# Designing a minibinder for a bacterial cyclic nucleotide-binding protein

The surface this binder covers is mostly helical, with hydrophobic side chains running between charged ones. It belongs to a bacterial cyclic nucleotide-binding domain-containing protein, and the 76-residue minibinder meets it chiefly through its own helices 3 and 4.

Target sequence: MLSVRKILILKKVPLFKDMTADALSILSSIAEEKVFGKSNQVFEKGDQGSSLYIIIDGSIRIHDAYDVQKASKTLAILKEGDFFGELSILGNESRSASATAVDDSVLLEIGQEPFHRMLMENFDLSKNLISTLADRIRQLTNKLQD

Starting binder: DDIEEVEEALEEIGREDDEDDREDLLEIMLRARDDGDDIAEALEAILDNFDPDTAKVVFQVLLEFLEVLEEEEAAA

This is the structural model for those sequences.
Amino acid sequence: MLSVRKILILKKVPLFKDMTADALSILSSIAEEKVFGKSNQVFEKGDQGSSLYIIIDGSIRIHDAYDVQKASKTLAILKEGDFFGELSILGNESRSASATAVDDSVLLEIGQEPFHRMLMENFDLSKNLISTLADRIRQLTNKLQD
Amino acid sequence: DDIEEVEEALEEIGREDDEDDREDLLEIMLRARDDGDDIAEALEAILDNFDPDTAKVVFQVLLEFLEVLEEEEAAA
Repeated sequence: MLSVRKILILKKVPLFKDMTADALSILSSIAEEKVFGKSNQVFEKGDQGSSLYIIIDGSIRIHDAYDVQKASKTLAILKEGDFFGELSILGNESRSASATAVDDSVLLEIGQEPFHRMLMENFDLSKNLISTLADRIRQLTNKLQD
Repeated sequence: DDIEEVEEALEEIGREDDEDDREDLLEIMLRARDDGDDIAEALEAILDNFDPDTAKVVFQVLLEFLEVLEEEEAAA
């Protein structure tokens, strides 16, 4: 994939909101393109995960079961511009859910160490991530109080 | 006020990456949650004051906090 196209896609991801062109360029240089065919599994719940994924084409199903032949609870359907795997990349080593391609999909993969380095050097990324986690805390807290 | 205690803990953390400070922050956040306080509001209120070292430590505590919440949600 062309570097300019990666930068334009990354710029639209909410996690990378307000990042400078220089930061996006670095991010694009560390992001690796991964291709998953329809129904191929990206990772399974319990796997040792060290990568964040961003969807640039296609769609990904987040679910709590590992076997596509058995009924599994769909937790989310993610589309272009969405990301997943952020909890494992931040320090929790096991995946909390499974991820499977619904359609032929193209993802950008960002490894744990380069992502942590970006967090150390980029306040906008850190703020966006904390804001994302705060929203998740609010959602989980509301469910538990209901 | 548990929210004020969370805000103070967030502002003090990260200077030295002290495990005791991380455990204290987690305990304060869990107590504030149990009291019905809005942890997310406290985080958002001081978000612009973080430096990179503080943000890294805060992420680790948030991950542990989320693991507790997710375990509770799965058990419910």

All structures and binding outcomes here are computer predictions, not measurements. Every mutation is in the binder, and each mutant is made from and compared with the running best, initially the starting design.

## Helix 4 and the supporting helix 2

What does E72P do near the end of helix 4?

The mutant is predicted to bind worse. E72 rests against the target's L144, whereas the proline version has no reliable placement. Proline lacks a backbone amide hydrogen and may disrupt this last stretch of helix.

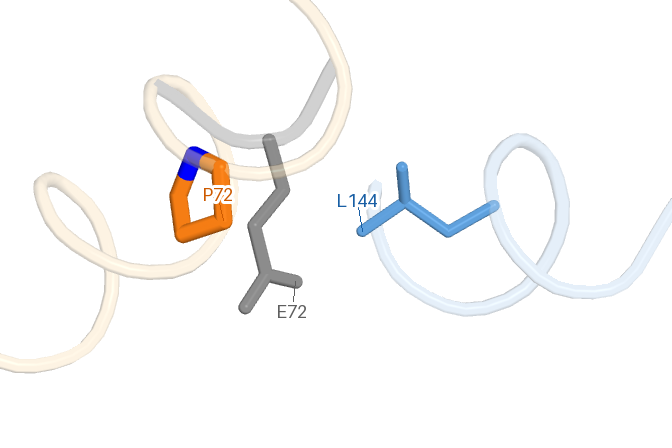
E72P overlaid on the earlier pose near target L144, with the old side chain gray, the new one orange and target residues blue. The close-ups each come from a single predicted structure, whose polar contacts are dashed; the text counts only contacts that most of the models share.

How does L25E, in helix 2, fare?

Predicted binding is far worse, and the binder no longer docks convincingly. L25 has no consistent target contact, so the effect is probably indirect: a charge replacing leucine may destabilize the binder's fold.

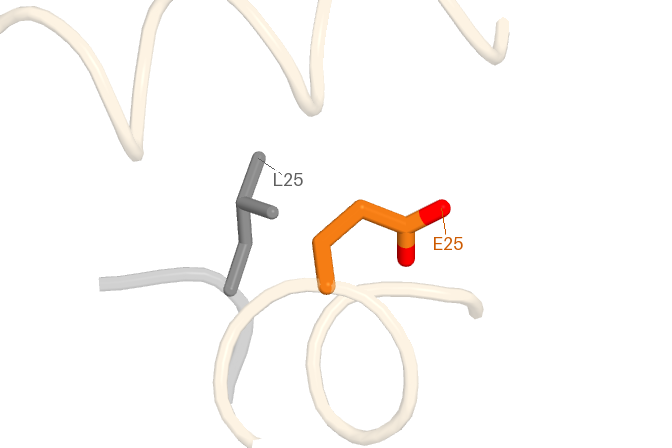
L25E overlaid on the earlier pose, with no target residue near enough to draw.

What follows from K56L in helix 4?

This mutant is predicted to bind better and becomes the running best. Lysine lies against the target's M120, and leucine keeps that contact while adding target H116. An uncharged, greasy side chain plausibly suits this patch.

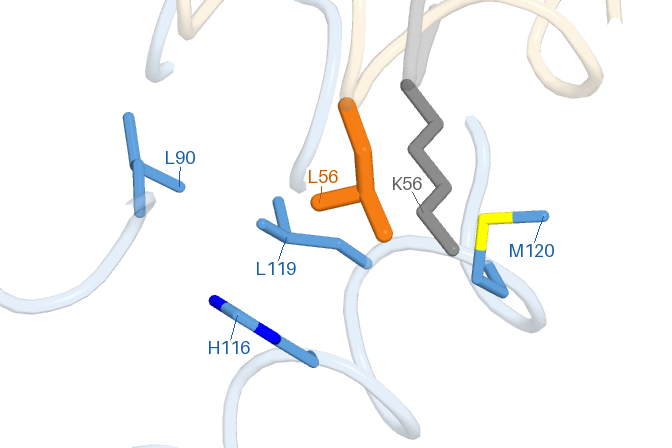
K56L with target L90, H116, L119 and M120.

## Helix 3 and its neighbours across the interface

What happens when E41Y in helix 3 joins L62V in helix 4?

The pair is predicted to bind far worse, with no dependable pose. E41 only grazes the target's R138, while L62 sits against target L133. Valine is shorter and less suited to helices, so it may weaken that packing, but the tyrosine could also be responsible.

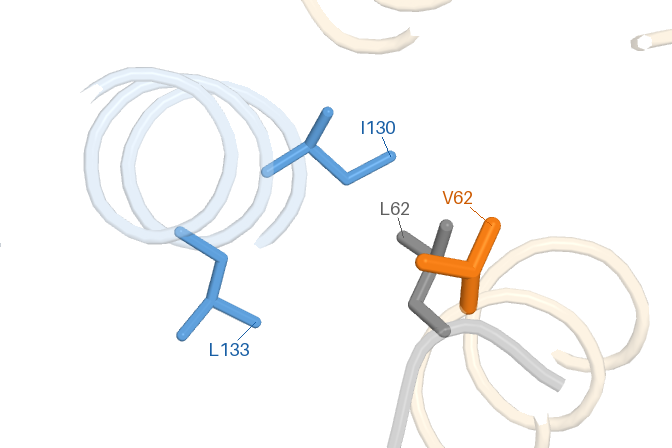
L62V with target I130 and L133.

What about L43W in helix 3 with E73W at the end of helix 4?

Binding is predicted to be worse. Beforehand, L43 touches the target's A134 and E73 touches target K143; afterwards, the binder's placement is uncertain. Either bulky tryptophan might crowd the interface.

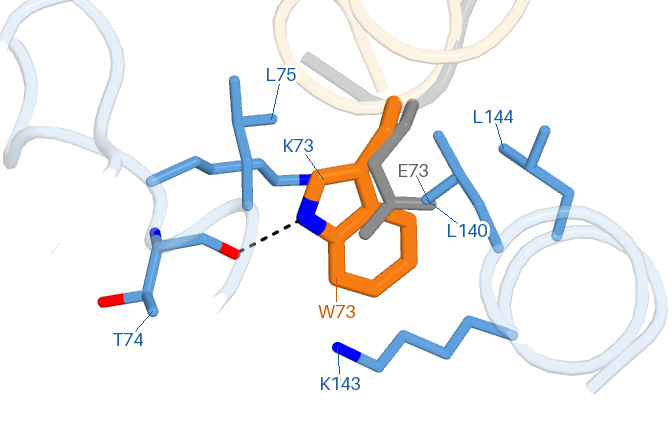
E73W with target K73, L75, L140, K143 and L144.

How do F65K and E73Q, both in helix 4, perform?

The prediction is for worse binding. K65 still meets the target's I137, as phenylalanine does, but brings a charge to a hydrophobic spot. Q73 only brushes target L140, K143 and L144, where glutamate leans on K143. Binder L30 and L62 gain contacts while A40 and L43 leave target A134, suggesting a shift that neither mutation can be blamed for alone.

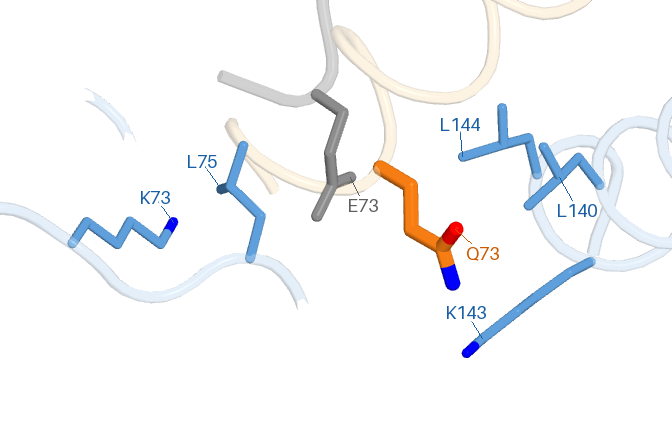
E73Q with target K73, L75, L140, K143 and L144.

What is the effect of A45E in helix 3 and P52E in the following loop?

Together they are predicted to bind worse. Position 45 stays clear of the target, but glutamate at 52 retains little of proline's contact with target F123. Binder L43 also loses target A134, although L62 gains target I130. Proline may both shape the loop and suit the aromatic ring better than a charge does.

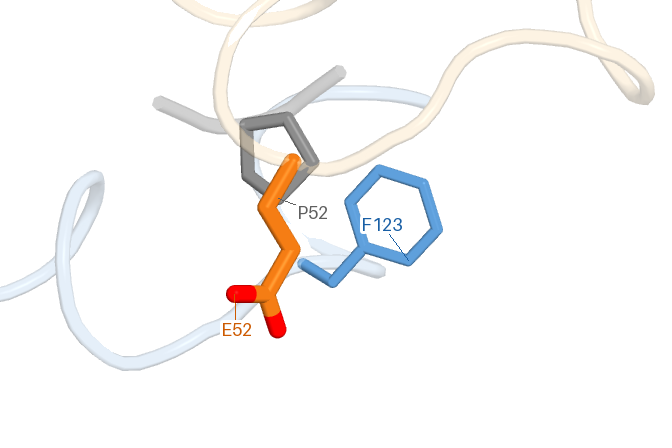
P52E with target F123.

How does the binder take L43Y, P52I and L63K, spread from helix 3 to helix 4?

It is predicted to bind far worse and finds no trustworthy pose. The original residues touch the target's A134, F123 and the L87/L90 pair, respectively. Added bulk, an altered loop and a new charge arrive together, so the cause cannot be singled out.

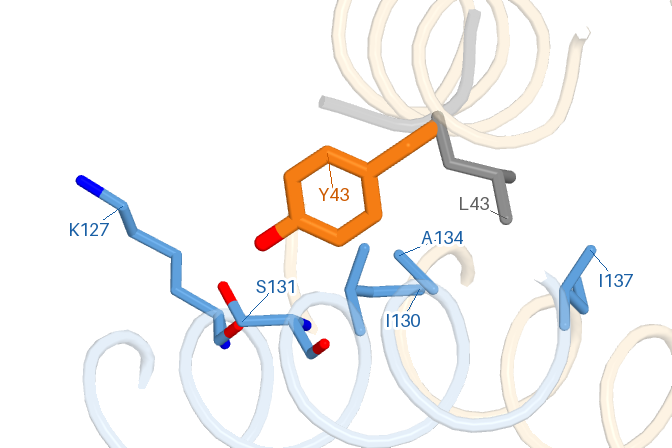
L43Y overlaid on the earlier pose near target I130, S131, A134 and I137.

What comes of E44D and L47V in helix 3, with F50I in the next loop?

Predicted binding is about the same, so the running best stands. D44 keeps the salt bridge to target R138 without sitting close to the like-charged target D135, though binder D38 loses its own bridge to R138. V47 and I50 both stay on target I130, the former gaining target K127 and the latter losing target F123. Smaller hydrophobic residues appear tolerable here.

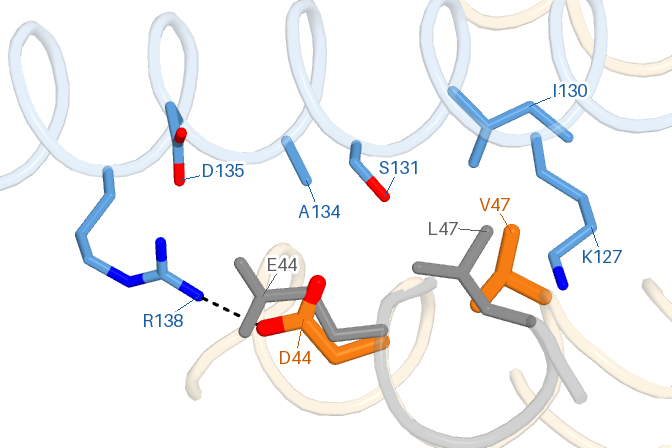
L47V and E44D with target K127, I130, S131, A134, D135 and R138.

## Along the face of helix 4

Where do E67M and L69F take the design?

It is predicted to bind far worse, and its position on the target becomes unreliable. Methionine removes a negative charge near the target's E93, which looks harmless. L69 fits against target I137 and L140, where a rigid ring may be too large, though the pairing leaves this unproven.

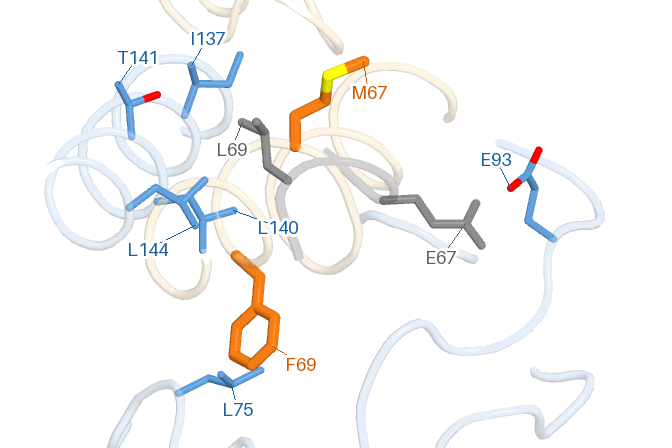
L69F and E67M overlaid on the earlier pose near target L75, E93, I137, L140 and L144.

What happens with L56K, which restores the lysine, plus F59D?

The mutant is predicted to bind about as well and is not kept. K56 retains the target's M120 but loses H116. F59 spans target L90, L119, S126, L129, I130 and L133; aspartate keeps only L129 and I130, with a hydrogen bond to the I130 backbone. Binder V58, L62 and L63 gain contacts, while E72 loses one. The contacts do not readily explain why giving up so much hydrophobic packing costs so little.

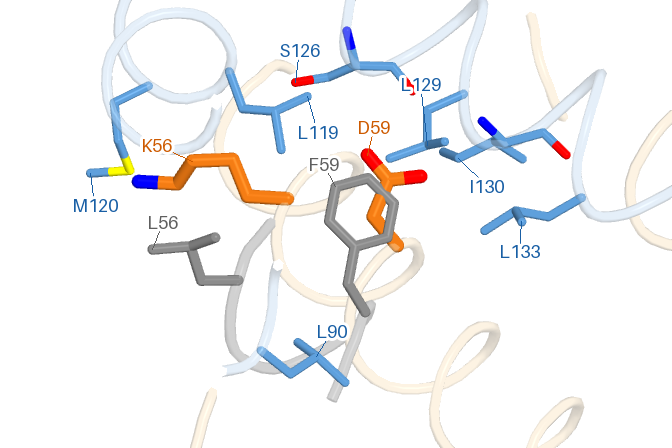
F59D and L56K with target L90, L119, M120, S126, L129, I130 and L133.

How do E70Y and E73L fare near the helix's end?

Better binding is predicted, and both enter the running best. E70 touches only the target's L140, whereas tyrosine also reaches target L75 and L87. L73 extends from target K143 to L140 and L144 and makes a backbone hydrogen bond to the target's K73. Elsewhere, binder R33, V58 and L62 gain contacts as L56 and F59 shed some. Covering these leucines with less polar side chains probably helps, although the credit is shared.

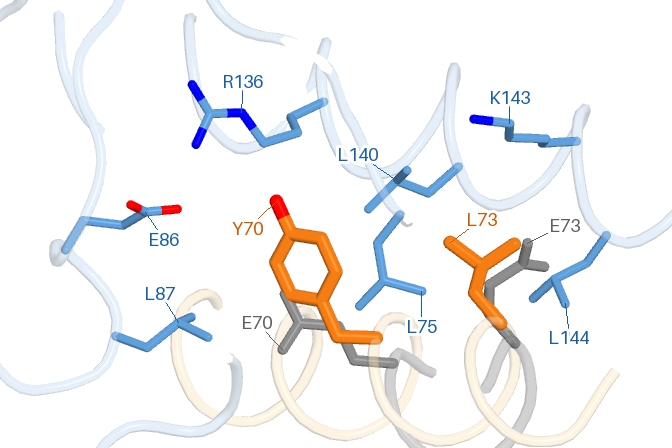
E73L and E70Y with target L75, L87, R136, L140, K143 and L144.

What does combining L66R with Y70F do?

This mutant is predicted to bind far worse and cannot be placed with confidence. L66 nestles among the target's L87, L133, R136 and I137, while Y70 covers target L75, L87 and L140. Phenylalanine removes just a hydroxyl, so the likelier problem is arginine, which would put a positive charge among hydrophobic residues and beside target R136.

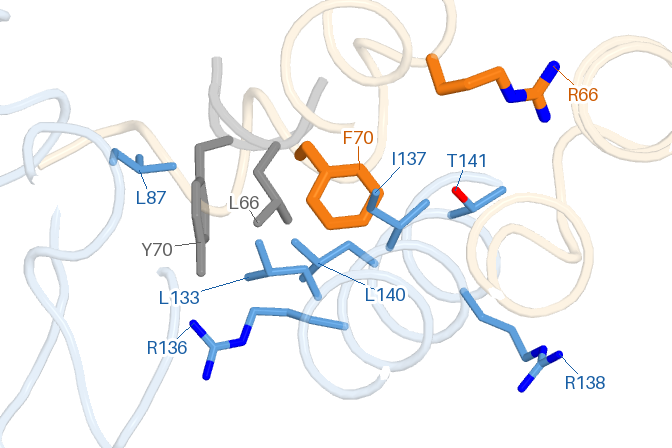
L66R and Y70F overlaid on the earlier pose near target L87, L133, R136, I137 and L140.

What results from L63K and E67Y, together with E44A in helix 3?

Predicted binding hardly moves, and the running best is unchanged. K63 keeps target L87, gives up E86, L90 and L133, and forms a salt bridge with target E93. Y67 rests on target S96, replacing glutamate's hydrogen bond there and removing its repulsion with E93. A44 loses both the bridge to target R138 and the unfavorable closeness to D135. Gains and losses may cancel, and lysine at 63 is evidently tolerable in this company.

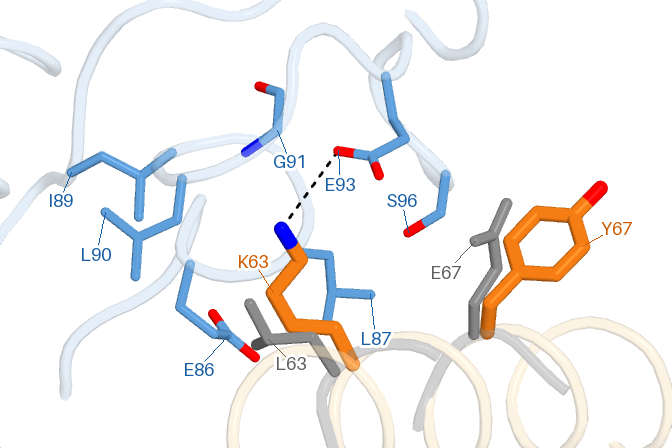
L63K and E67Y with target E86, L87, L90, E93 and S96.

How do V58L and L63A perform alongside D37H, in the loop before helix 3?

The mutant is predicted to bind better, so all three are carried forward. Position 37 remains off the target, and L58 touches target I130 as valine does. A63 keeps target L87 and L90 but releases E86 and L133. Binder I39 gains target I137 and F50 gains target F123 and S126, while R33, L62 and L73 lose contacts. The smaller alanine may let the binder settle differently, and leucine favors helices more than valine, but neither effect is isolated.

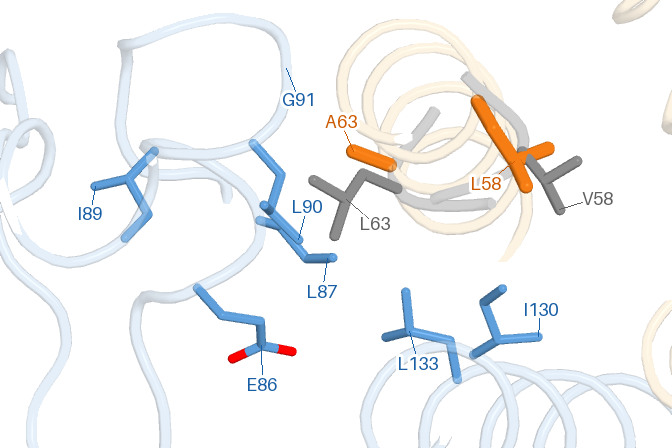
L63A and V58L with target E86, L87, L90, I130 and L133.

## Helix 3 and the rim of the interface

What does L43A do by itself in helix 3?

It makes predicted binding worse. Leucine reaches the target's A134 and alanine does not, although binder E44 picks up that contact. Binder F50 loses target K127, and L56 loses target H116 and L119. Leucine's length therefore seems to help seat the wider interface.

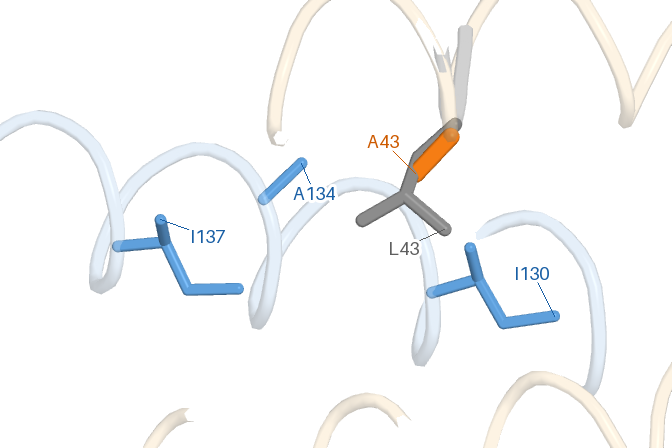
L43A with target I130, A134 and I137.

And E44Q, one residue along?

The mutant is predicted to bind about the same and is set aside. Glutamine only skims the target's S131, A134 and D135. Losing the charge removes both attraction to target R138 and repulsion from D135, which may offset each other.

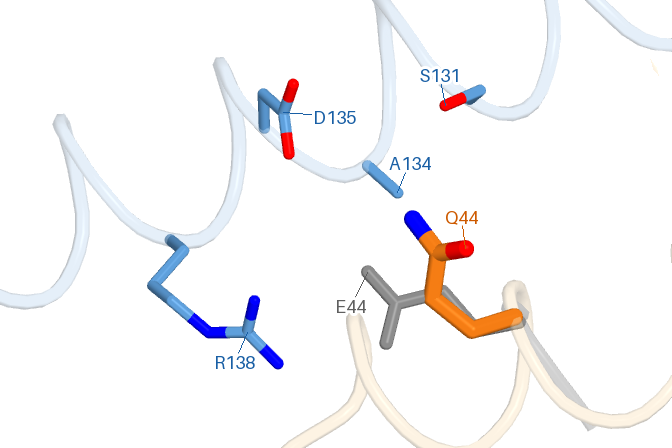
E44Q with target S131, A134, D135 and R138.

What happens when A32G in helix 2 accompanies E72R in helix 4?

Far worse binding is predicted. Position 32 stays away from the target, and R72 touches target L144 just as glutamate does. Binder H37 gains a hydrogen bond to target N142, but D38 loses its salt bridge to target R138 and I39 leaves target I137. Glycine may loosen helix 2, or arginine may be unwelcome near target K143; the contacts do not settle which.

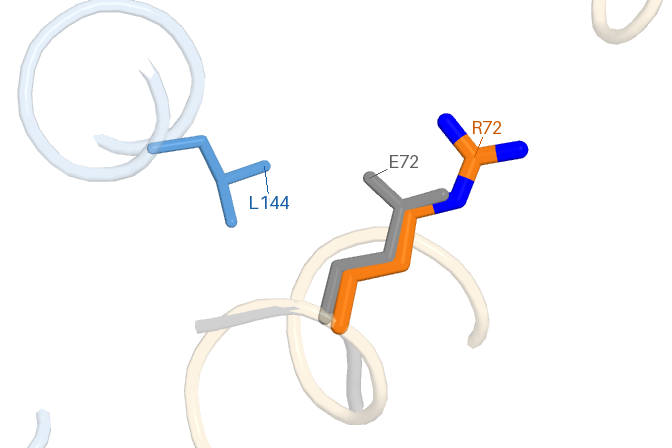
E72R with target L144.

## The whole interface

The best design carries D37H, K56L, V58L, L63A, E70Y and E73L. It is predicted to bind far better than the start, with a confidently modelled interface.

Final binder: DDIEEVEEALEEIGREDDEDDREDLLEIMLRARDDGHDIAEALEAILDNFDPDTALVLFQVLAEFLEVLYEELAAA

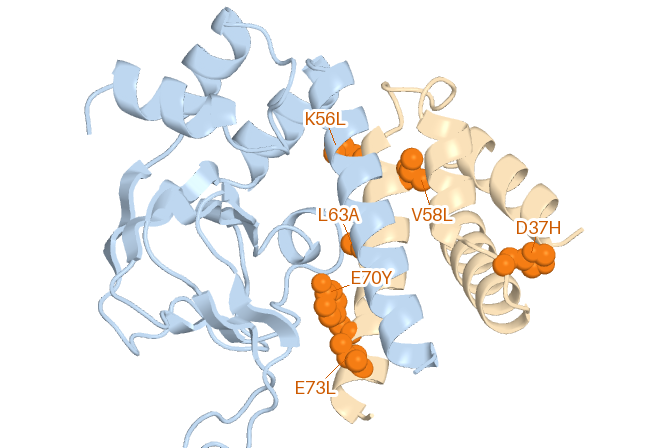
The final complex, with the target pale blue, the binder pale orange and side chains that differ from the start as orange spheres.

The predictions favor a hydrophobic face on binder helix 4. Leucine suits position 56, by target H116, L119 and M120, while tyrosine at 70 together with leucine at 73 suits the region around target L87, L140 and L144. Between them, binder L62, F65, L66 and L69 cover target L133, I137 and L140, and every mutant altering them has worse predicted binding, though always alongside another mutation. In helix 3, leucine at 43 is preferred to alanine against target A134, and mutants with aromatics there also fall behind.

Other positions appear more flexible. Binder 44 accepts acidic or neutral residues, 47 and 50 accept smaller hydrophobic ones, and 63 can be as small as alanine. Even F59, despite its broad contact, is replaceable in one combination.

The predictions argue against proline at 72 and a charge at 25, and less directly against positive charge at 65, 66 or 72, glycine at 32 and replacing P52. They favor well-fitted hydrophobic side chains on helices that keep their shape.